Interviewer: A tryptophan on one of the target's helices meets all three binding loops of the starting nanobody. The target is a tetratricopeptide repeat protein from Microcoleus.

Target sequence: MTVSYFDAANKLKQEGRLEEAIASYRSAIEEKPNFYWSYPNLGDVLLKVGRWDEAVNAYSRAIELNPSSSAWIYYNQGEALTKLGRLDDAIVCYQRAIENSPDEVEIQSSLAEALRQRSQVDLDRAIGMYQRAIELNPESVAAYQNLLKLQPDNSDIWAKLGNSLVTLKREAEAITAYQRAIEINPGFVQAYEMLLKLQPDNSDIWAKFGNSLVTLKREAEA

Starting nanobody: QVQLQESGGGLVQAGSSLRLACAATGSLFDDAVMGWYRQAPGKQRGMVAIIDPLGNALYADSVKGRFTISRDNAKNTVYLQMNSLKPEDTATYYCHALGWVKGRGGFVEEDYWGQGTQVTVSS

A model of the two together, with the target as the first chain:
């Protein structure tokens, strides 16, 4: 064999023979483990074929050999980590890529998107945790209130808070919760019914309920 | 724009030495794999020697022990020291750079070639 495994792997990569290129880059690494460029080229092909865990490892080995690696190695490792859902690790990689190329728009955009995705995951998790707390204890006023801080226009949760407050005999607070529910959803029949049980002489609520029923195109049969 | 300028080729007798140089312009040199490829008449272009940014080199088997590749980062230049030259080393020698450069919308892998310099080894 007179042909370098590294050179052969590059040709296979150019020909689109990506799995064969992977095998040849790995042979290049076994033969010459300190030849730096084998690692990021292996990483690039692994990234393309969707073998993201292995791509992260190859890029890490490149970074170990050359801690002053160019922005593209850190950026591509960040891309692989994003595909794996490892957003905290991806953010670190993008930040290191920015240190080496601070004006590169694509790196800045990928960091911004990773930060947005991480924030959304954290928000969705918090919403899920409050929903589970409500399932375990439907009378937890704090869980409803915390969920409504995150979803202030959720009329169903306002009404459920009202129901919990009625059960706890906190009627003034329940009235406020039901009023918020009908402000958000003027067609919320159950919220009107509960509010009128608490305030049977409130003519404004009766009129609003009537208007809500006309909007729902239900026959007004008294 | 990256440009590669070769020098140092020529006609020599077998057993002689030559030193090829390739000067690179632009910012690519520091992060690139630099190297030399050669093409003899009727043959495909093949790798002779390449050197990574850290100074680690790979050689074709046919030149191991006779050729040495090196890089001088201060001069943006890669060298090929060719000792104990043989008639089989007769070829056009091309400088090559492979690296990542800024492109629109990100980083693009690019390769660049010099115009080539002739090395002729007479028996």

How should I read the trials?

Designer: That tryptophan is target Trp37, numbering each chain sequentially rather than by an antibody scheme. Substituted residues are always the nanobody's, and the residues they touch are the target's. Every structure and change in binding is computed, not measured.

Interviewer: What happens with Asp52 to Ser and Leu54 to Tyr, in CDR2?

Designer: Asp52 lies against Phe35 and Tyr36, hydrogen bonding to the latter's backbone, while Leu54 touches Tyr36, Leu65 and Asn66. The predicted loss is large, and no reliable pose emerges. Serine may be too short for that bond, or tyrosine too bulky.

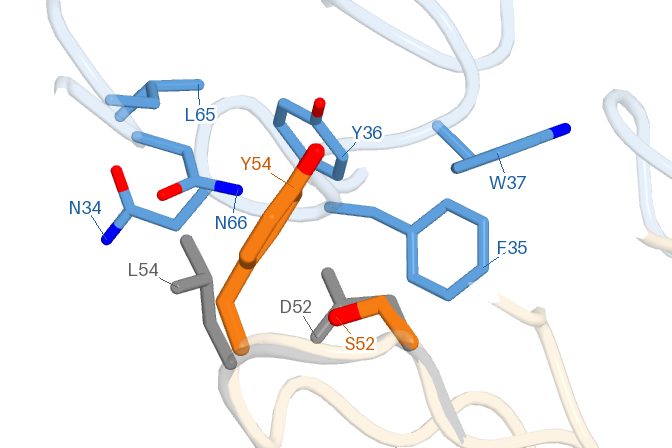
Asp52 to Ser and Leu54 to Tyr, overlaid on the earlier pose, with old side chains gray, new ones orange, and target residues including Phe35, Tyr36 and Leu65 blue. Dashes in these pictures mark polar contacts in a single prediction; a bond that most other predictions lack is treated as absent in the text.

Interviewer: And Leu58 to Ile in CDR2, with Leu98 to Gln in CDR3?

Designer: Leu58 contacts Phe6, Lys32 and Phe35; Leu98 grazes Asn10 and Trp37. The pair comes out ahead in the prediction and becomes the working design. Ile58 keeps only Phe35, but Gln98 hydrogen bonds to Asn41, an amide pairing that may explain the gain.

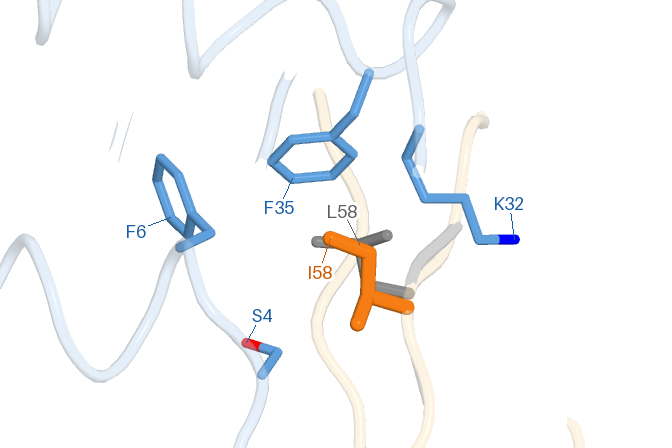
Leu58 to Ile beside target Phe6, Lys32 and Phe35.

Interviewer: What about Lys102 to Leu and Gly105 to Met, in CDR3?

Designer: Lys102 forms a salt bridge with Glu104, and Gly105 brushes Glu106. The predicted effect is negative. Leu102 rests against both glutamates, while Met105 finds no lasting partner. A greasy side chain probably suits this acidic patch less than lysine does.

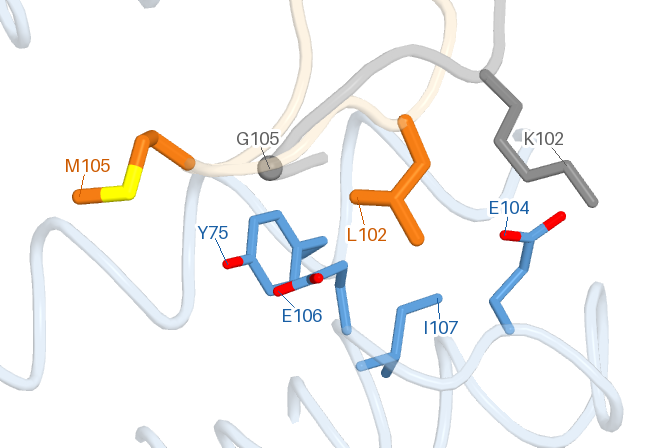
Lys102 to Leu and Gly105 to Met near target Glu104 and Glu106.

Interviewer: Gln98 to Thr with Trp100 to Phe, in the same loop?

Designer: Gln98 bonds to Asn41, and Trp100 spans Trp37, Asp44 and Trp72. This falls behind in the prediction. Thr98 has no steady contact and Phe100 retains only Trp72, so both may lack the reach.

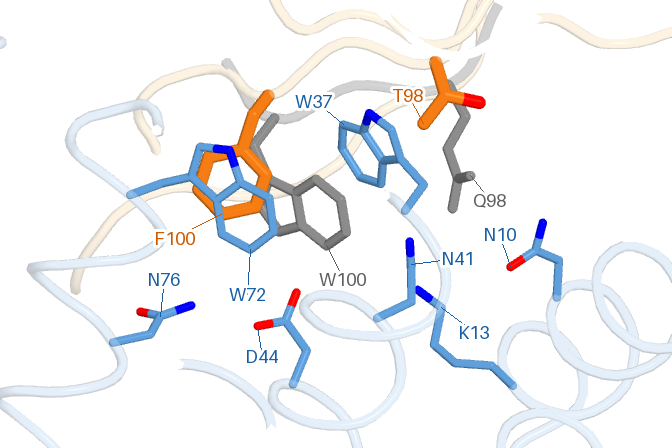
Gln98 to Thr and Trp100 to Phe with target Trp37, Asn41 and Trp72.

Interviewer: How about Ile58 to Phe, plus Gly106 to Asp in CDR3?

Designer: Ile58 sits on Phe35; Gly106 has no regular partner. Together they are predicted to be very harmful. Without a trustworthy pose, contacts cannot tell us why.

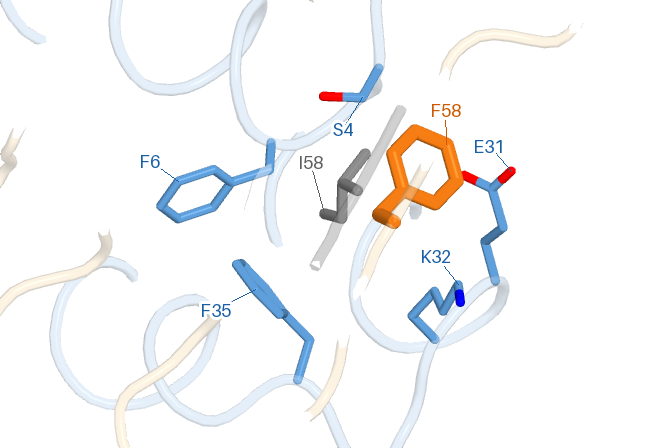
Ile58 to Phe near target Phe6, Lys32 and Phe35.

Interviewer: Val33 to Leu in CDR1, with Val108 to Pro in CDR3?

Designer: Val33 touches Trp37, while Val108 holds nothing consistently. There is a predicted gain, and both substitutions join the working design. Leu33 reaches Phe6 and Phe35 as well as Trp37, plausibly filling an aromatic hollow. Pro108 only skims Asp44 but may stiffen its loop, where the backbone of nanobody Gly103 now bonds to Glu104.

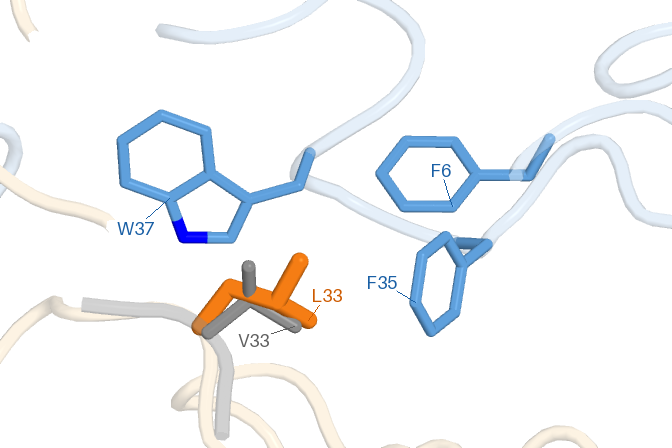
Val33 to Leu among target Phe6, Phe35 and Trp37.

Interviewer: What of Asp31 to Leu in CDR1, with Gly105 to His?

Designer: Asp31 hydrogen bonds to Ser70's backbone and, through its own backbone, to Trp37. Gly105 grazes Trp72 and Glu106. The prediction puts this variant behind. His105 bonds to Tyr75 and Glu106, but Leu31 loses the Ser70 bond and nanobody Gln98 loses Asn41. Those losses may outweigh the additions.

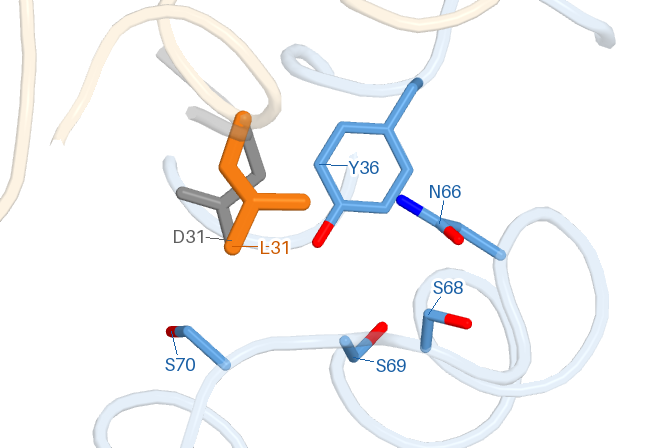
Asp31 to Leu beside target Tyr36 and Ser70.

Interviewer: And Ile51 to Asp with Asp52 to His, in CDR2?

Designer: Ile51 scarcely meets Phe35, whereas Asp52 holds Phe35 and Tyr36. The predicted effect is strongly negative, with no dependable pose. Position 51 usually faces a nanobody's core, so a charge there could be disruptive, as could losing Asp52's hydrogen bond.

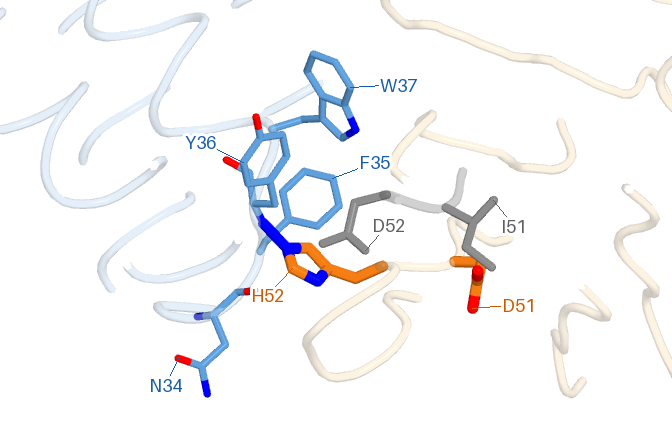
Ile51 to Asp and Asp52 to His near target Phe35 and Tyr36.

Interviewer: Ala32 to Trp in CDR1, with Gly103 to His?

Designer: Ala32 brushes Trp37, and Gly103 makes that backbone bond to Glu104. The result is a predicted loss. Trp32 still only brushes Trp37, and His103 gives up the bond for a glancing touch on Trp72. Nanobody Gln98 and Asp111 also lose their bonds to Asn41 and Gln14, so the bulk seems to buy too little.

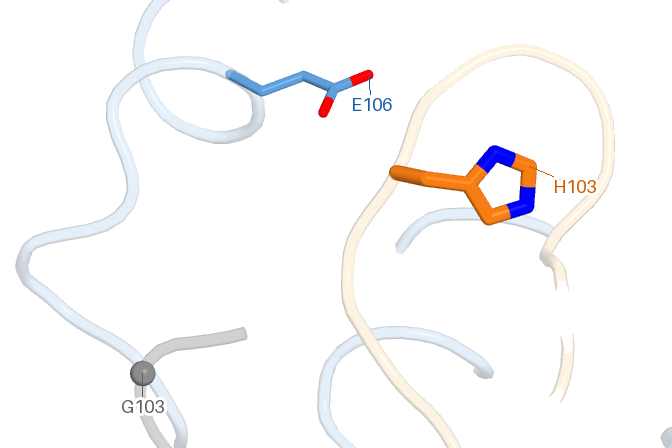
Gly103 to His near target Glu106, with the old nanobody overlaid on the new pose.

Interviewer: What follows from Trp100 to Ala and Glu109 to Ile, both in CDR3?

Designer: Trp100 now touches Trp37, Ser70, Trp72 and Ile73. Glu109, initially paired with Lys13, no longer has a steady partner. The pair is predicted to be helpful and enters the working design. Ala100 keeps Trp72, Ile109 covers Trp37, Pro40, Asp44 and Trp72, and nanobody Asp31 bonds to the Ser70 and Trp72 side chains. Removing the large ring may make room for isoleucine, though neither substitution is tested alone.

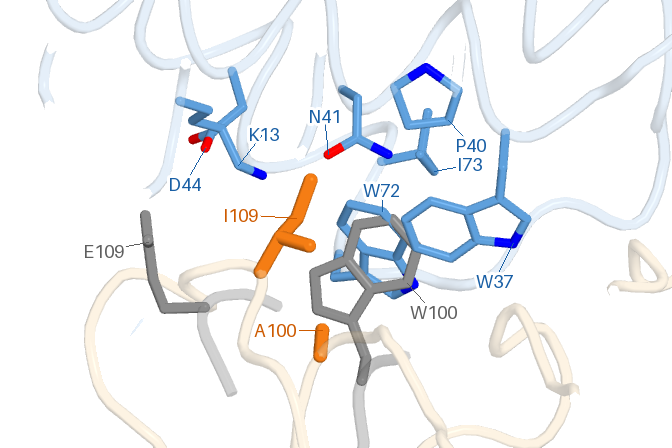
Trp100 to Ala and Glu109 to Ile with target Trp37, Pro40, Asp44 and Trp72.

Interviewer: Asn56 to His with Ile58 to Phe, in CDR2?

Designer: Asn56 bonds to Asn34's backbone, and Ile58 touches Lys32 and Phe35. This comes out behind in the prediction. Phe58 keeps both contacts, but His56 hardly reaches Asn34, and nanobody Asp52 releases Phe35 and Tyr36. The lost hydrogen bonds are a likely cause.

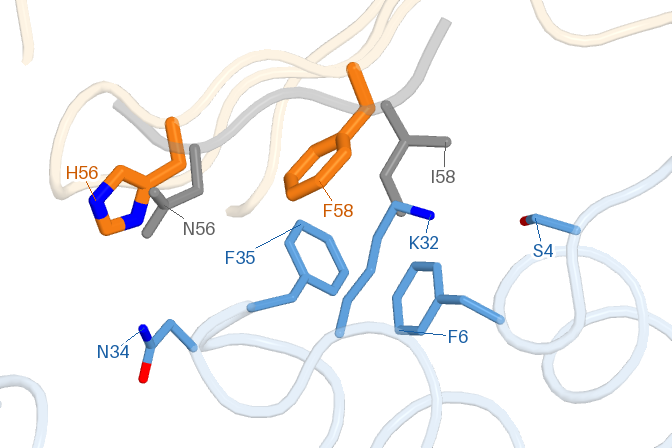
Asn56 to His and Ile58 to Phe beside target Lys32, Asn34 and Phe35.

Interviewer: How does Asp31 to Val fare with Phe107 to Leu in CDR3?

Designer: Asp31 bonds to Trp37, Ser70 and Trp72; Phe107 nestles among Trp72, Tyr75, Glu104 and Ile107. The substitutions are predicted to be harmful. Val31 makes no stable contact, and Leu107 moves to Leu47 and Asn76. Either the missing bonds or the missing ring could be responsible.

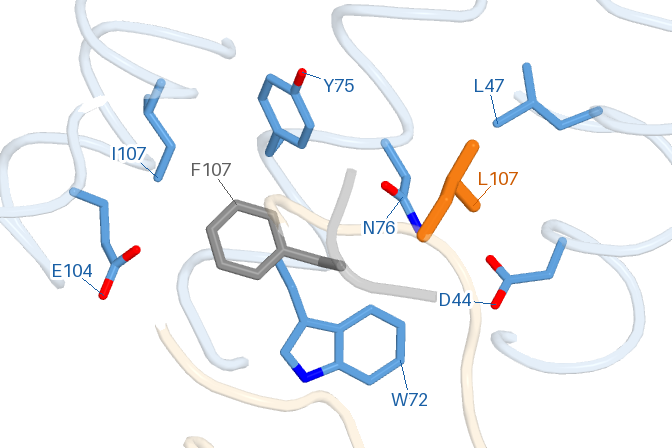
Phe107 to Leu with target Leu47, Trp72, Tyr75 and Asn76.

Interviewer: And Phe107 to Leu with Asp30 to Thr in CDR1?

Designer: Phe107 starts as before, and Asp30 merely skims Ser70. The predicted effect is again negative. Thr30 has no lasting contact, and Leu107 only grazes Trp72 and Asn76. With so little contact at position 30, the two trials suggest that the ring at 107 matters.

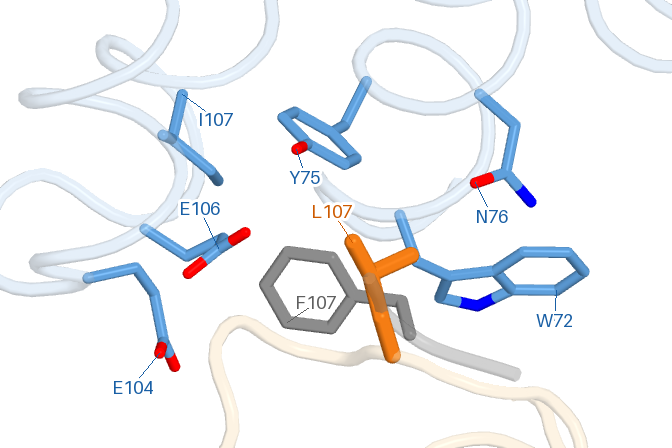
Phe107 to Leu near target Trp72, Asn76 and Ile107.

Interviewer: Ala32 to Trp, this time with Gly99 to Pro in CDR3?

Designer: Both original residues touch Trp37 lightly. The variant lands far behind in the prediction. Those contacts stay light, but the pose shifts, and nanobody Phe29 leaves Ser70 and Trp72. Since Trp32 earlier accompanies a smaller loss, proline may add harm by constraining the loop.

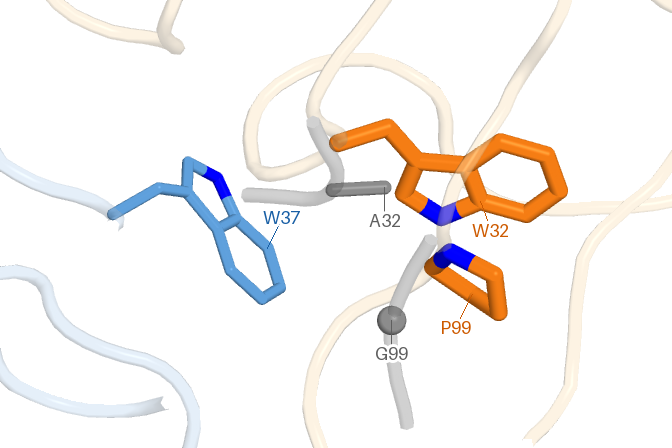
Ala32 to Trp and Gly99 to Pro beside target Trp37.

Interviewer: What about Asp31 to Thr and Gln98 to Trp?

Designer: Asp31 bonds to Trp37, Ser70 and Trp72, and Gln98 to Asn41. A large predicted loss follows. Trp98 keeps the Asn41 bond and meets Trp37, but Thr31 retains only its backbone bond to Trp37. The nanobody shifts, and its framework Tyr37 loses a bond to Asp7. Crowding at 98 and the missing carboxylate may both contribute.

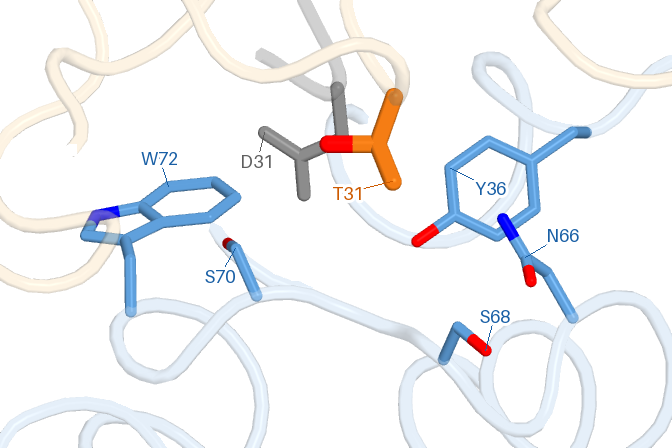
Asp31 to Thr near target Ser70 and Trp72.

Interviewer: Gly103 to Tyr with Asp111 to Leu, in CDR3?

Designer: The originals bond to Glu104 and Gln14 respectively. The predicted effect is negative. In an altered pose, Tyr103 reaches Leu47, Trp52, Asn76 and Glu79, while Leu111 only brushes Gln14 and nanobody Asp31 loses Trp72. The new packing apparently fails to repay the lost bonds.

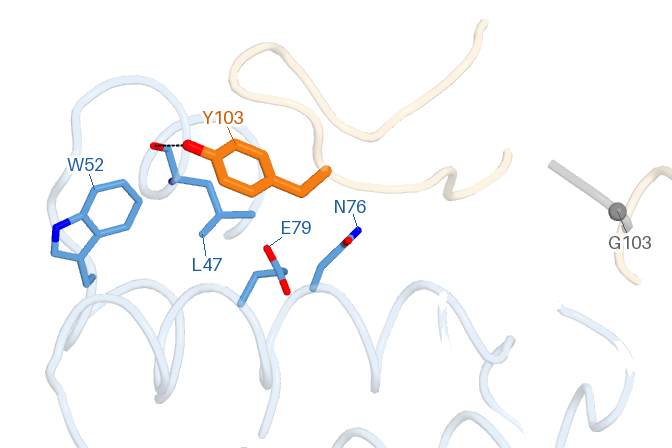
Gly103 to Tyr among target Leu47, Trp52, Asn76 and Glu79, with the old nanobody overlaid on the new pose.

Interviewer: And Asp31 to Ile with Leu33 to Ile?

Designer: Asp31 has its bonds to Trp37, Ser70 and Trp72, and Leu33 contacts Phe6, Phe35 and Trp37. This comes out far behind in the prediction. Ile33 keeps those partners, but Ile31 holds none steadily, making position 31 the likelier cause.

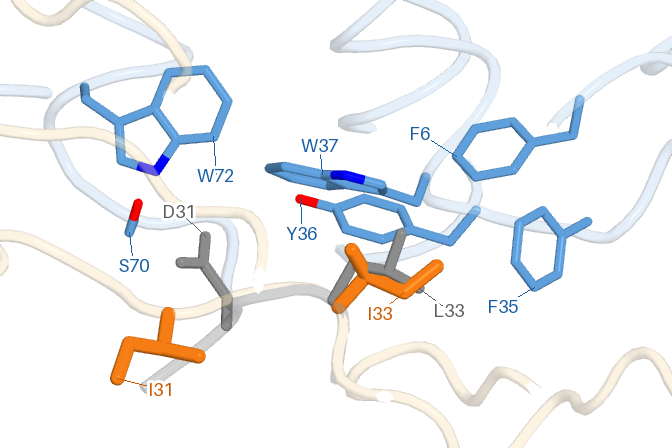
Asp31 to Ile and Leu33 to Ile with target Phe35, Trp37, Ser70 and Trp72.

Interviewer: Which design is best overall?

Designer: The working design carrying Val33 to Leu, Leu58 to Ile, Leu98 to Gln, Trp100 to Ala, Val108 to Pro and Glu109 to Ile. It is far ahead of the start in the prediction, with a confidently modelled interface.

Final nanobody: QVQLQESGGGLVQAGSSLRLACAATGSLFDDALMGWYRQAPGKQRGMVAIIDPLGNAIYADSVKGRFTISRDNAKNTVYLQMNSLKPEDTATYYCHAQGAVKGRGGFPIEDYWGQGTQVTVSS

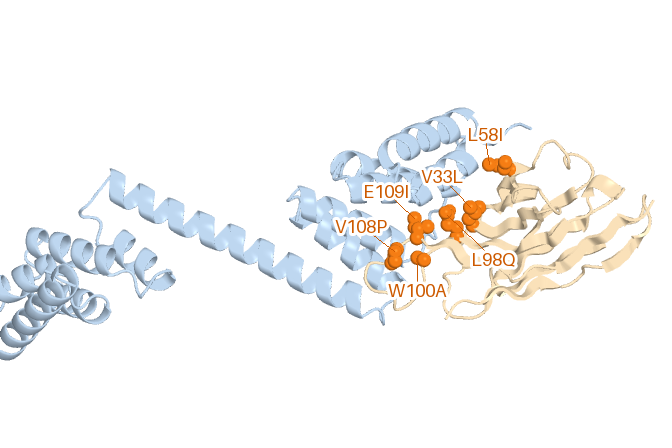
The whole final complex, with the target pale blue, the nanobody pale orange and side chains that differ from the start as orange spheres.

Interviewer: So what does this target want from a binder?

Designer: The predictions favor hydrophobic cover for its aromatic residues, though paired substitutions leave individual credit uncertain. Nanobody Leu33, Ile50 and Ile58 surround target Phe35. Ile109, alongside a small residue at 100, spans target Trp37 and Trp72, and a ring at 107 meets target Trp72 and Tyr75.

Around that core they favor compact hydrogen bonding side chains on the nanobody: aspartates at 31, 52 and 111, asparagine at 56 and glutamine at 98. They argue against trading these for greasy or bulky residues, adding bulk at 32, 103 or 105, or placing proline at 99. New contacts that come at the cost of these hydrogen bonds tend to bring a predicted loss.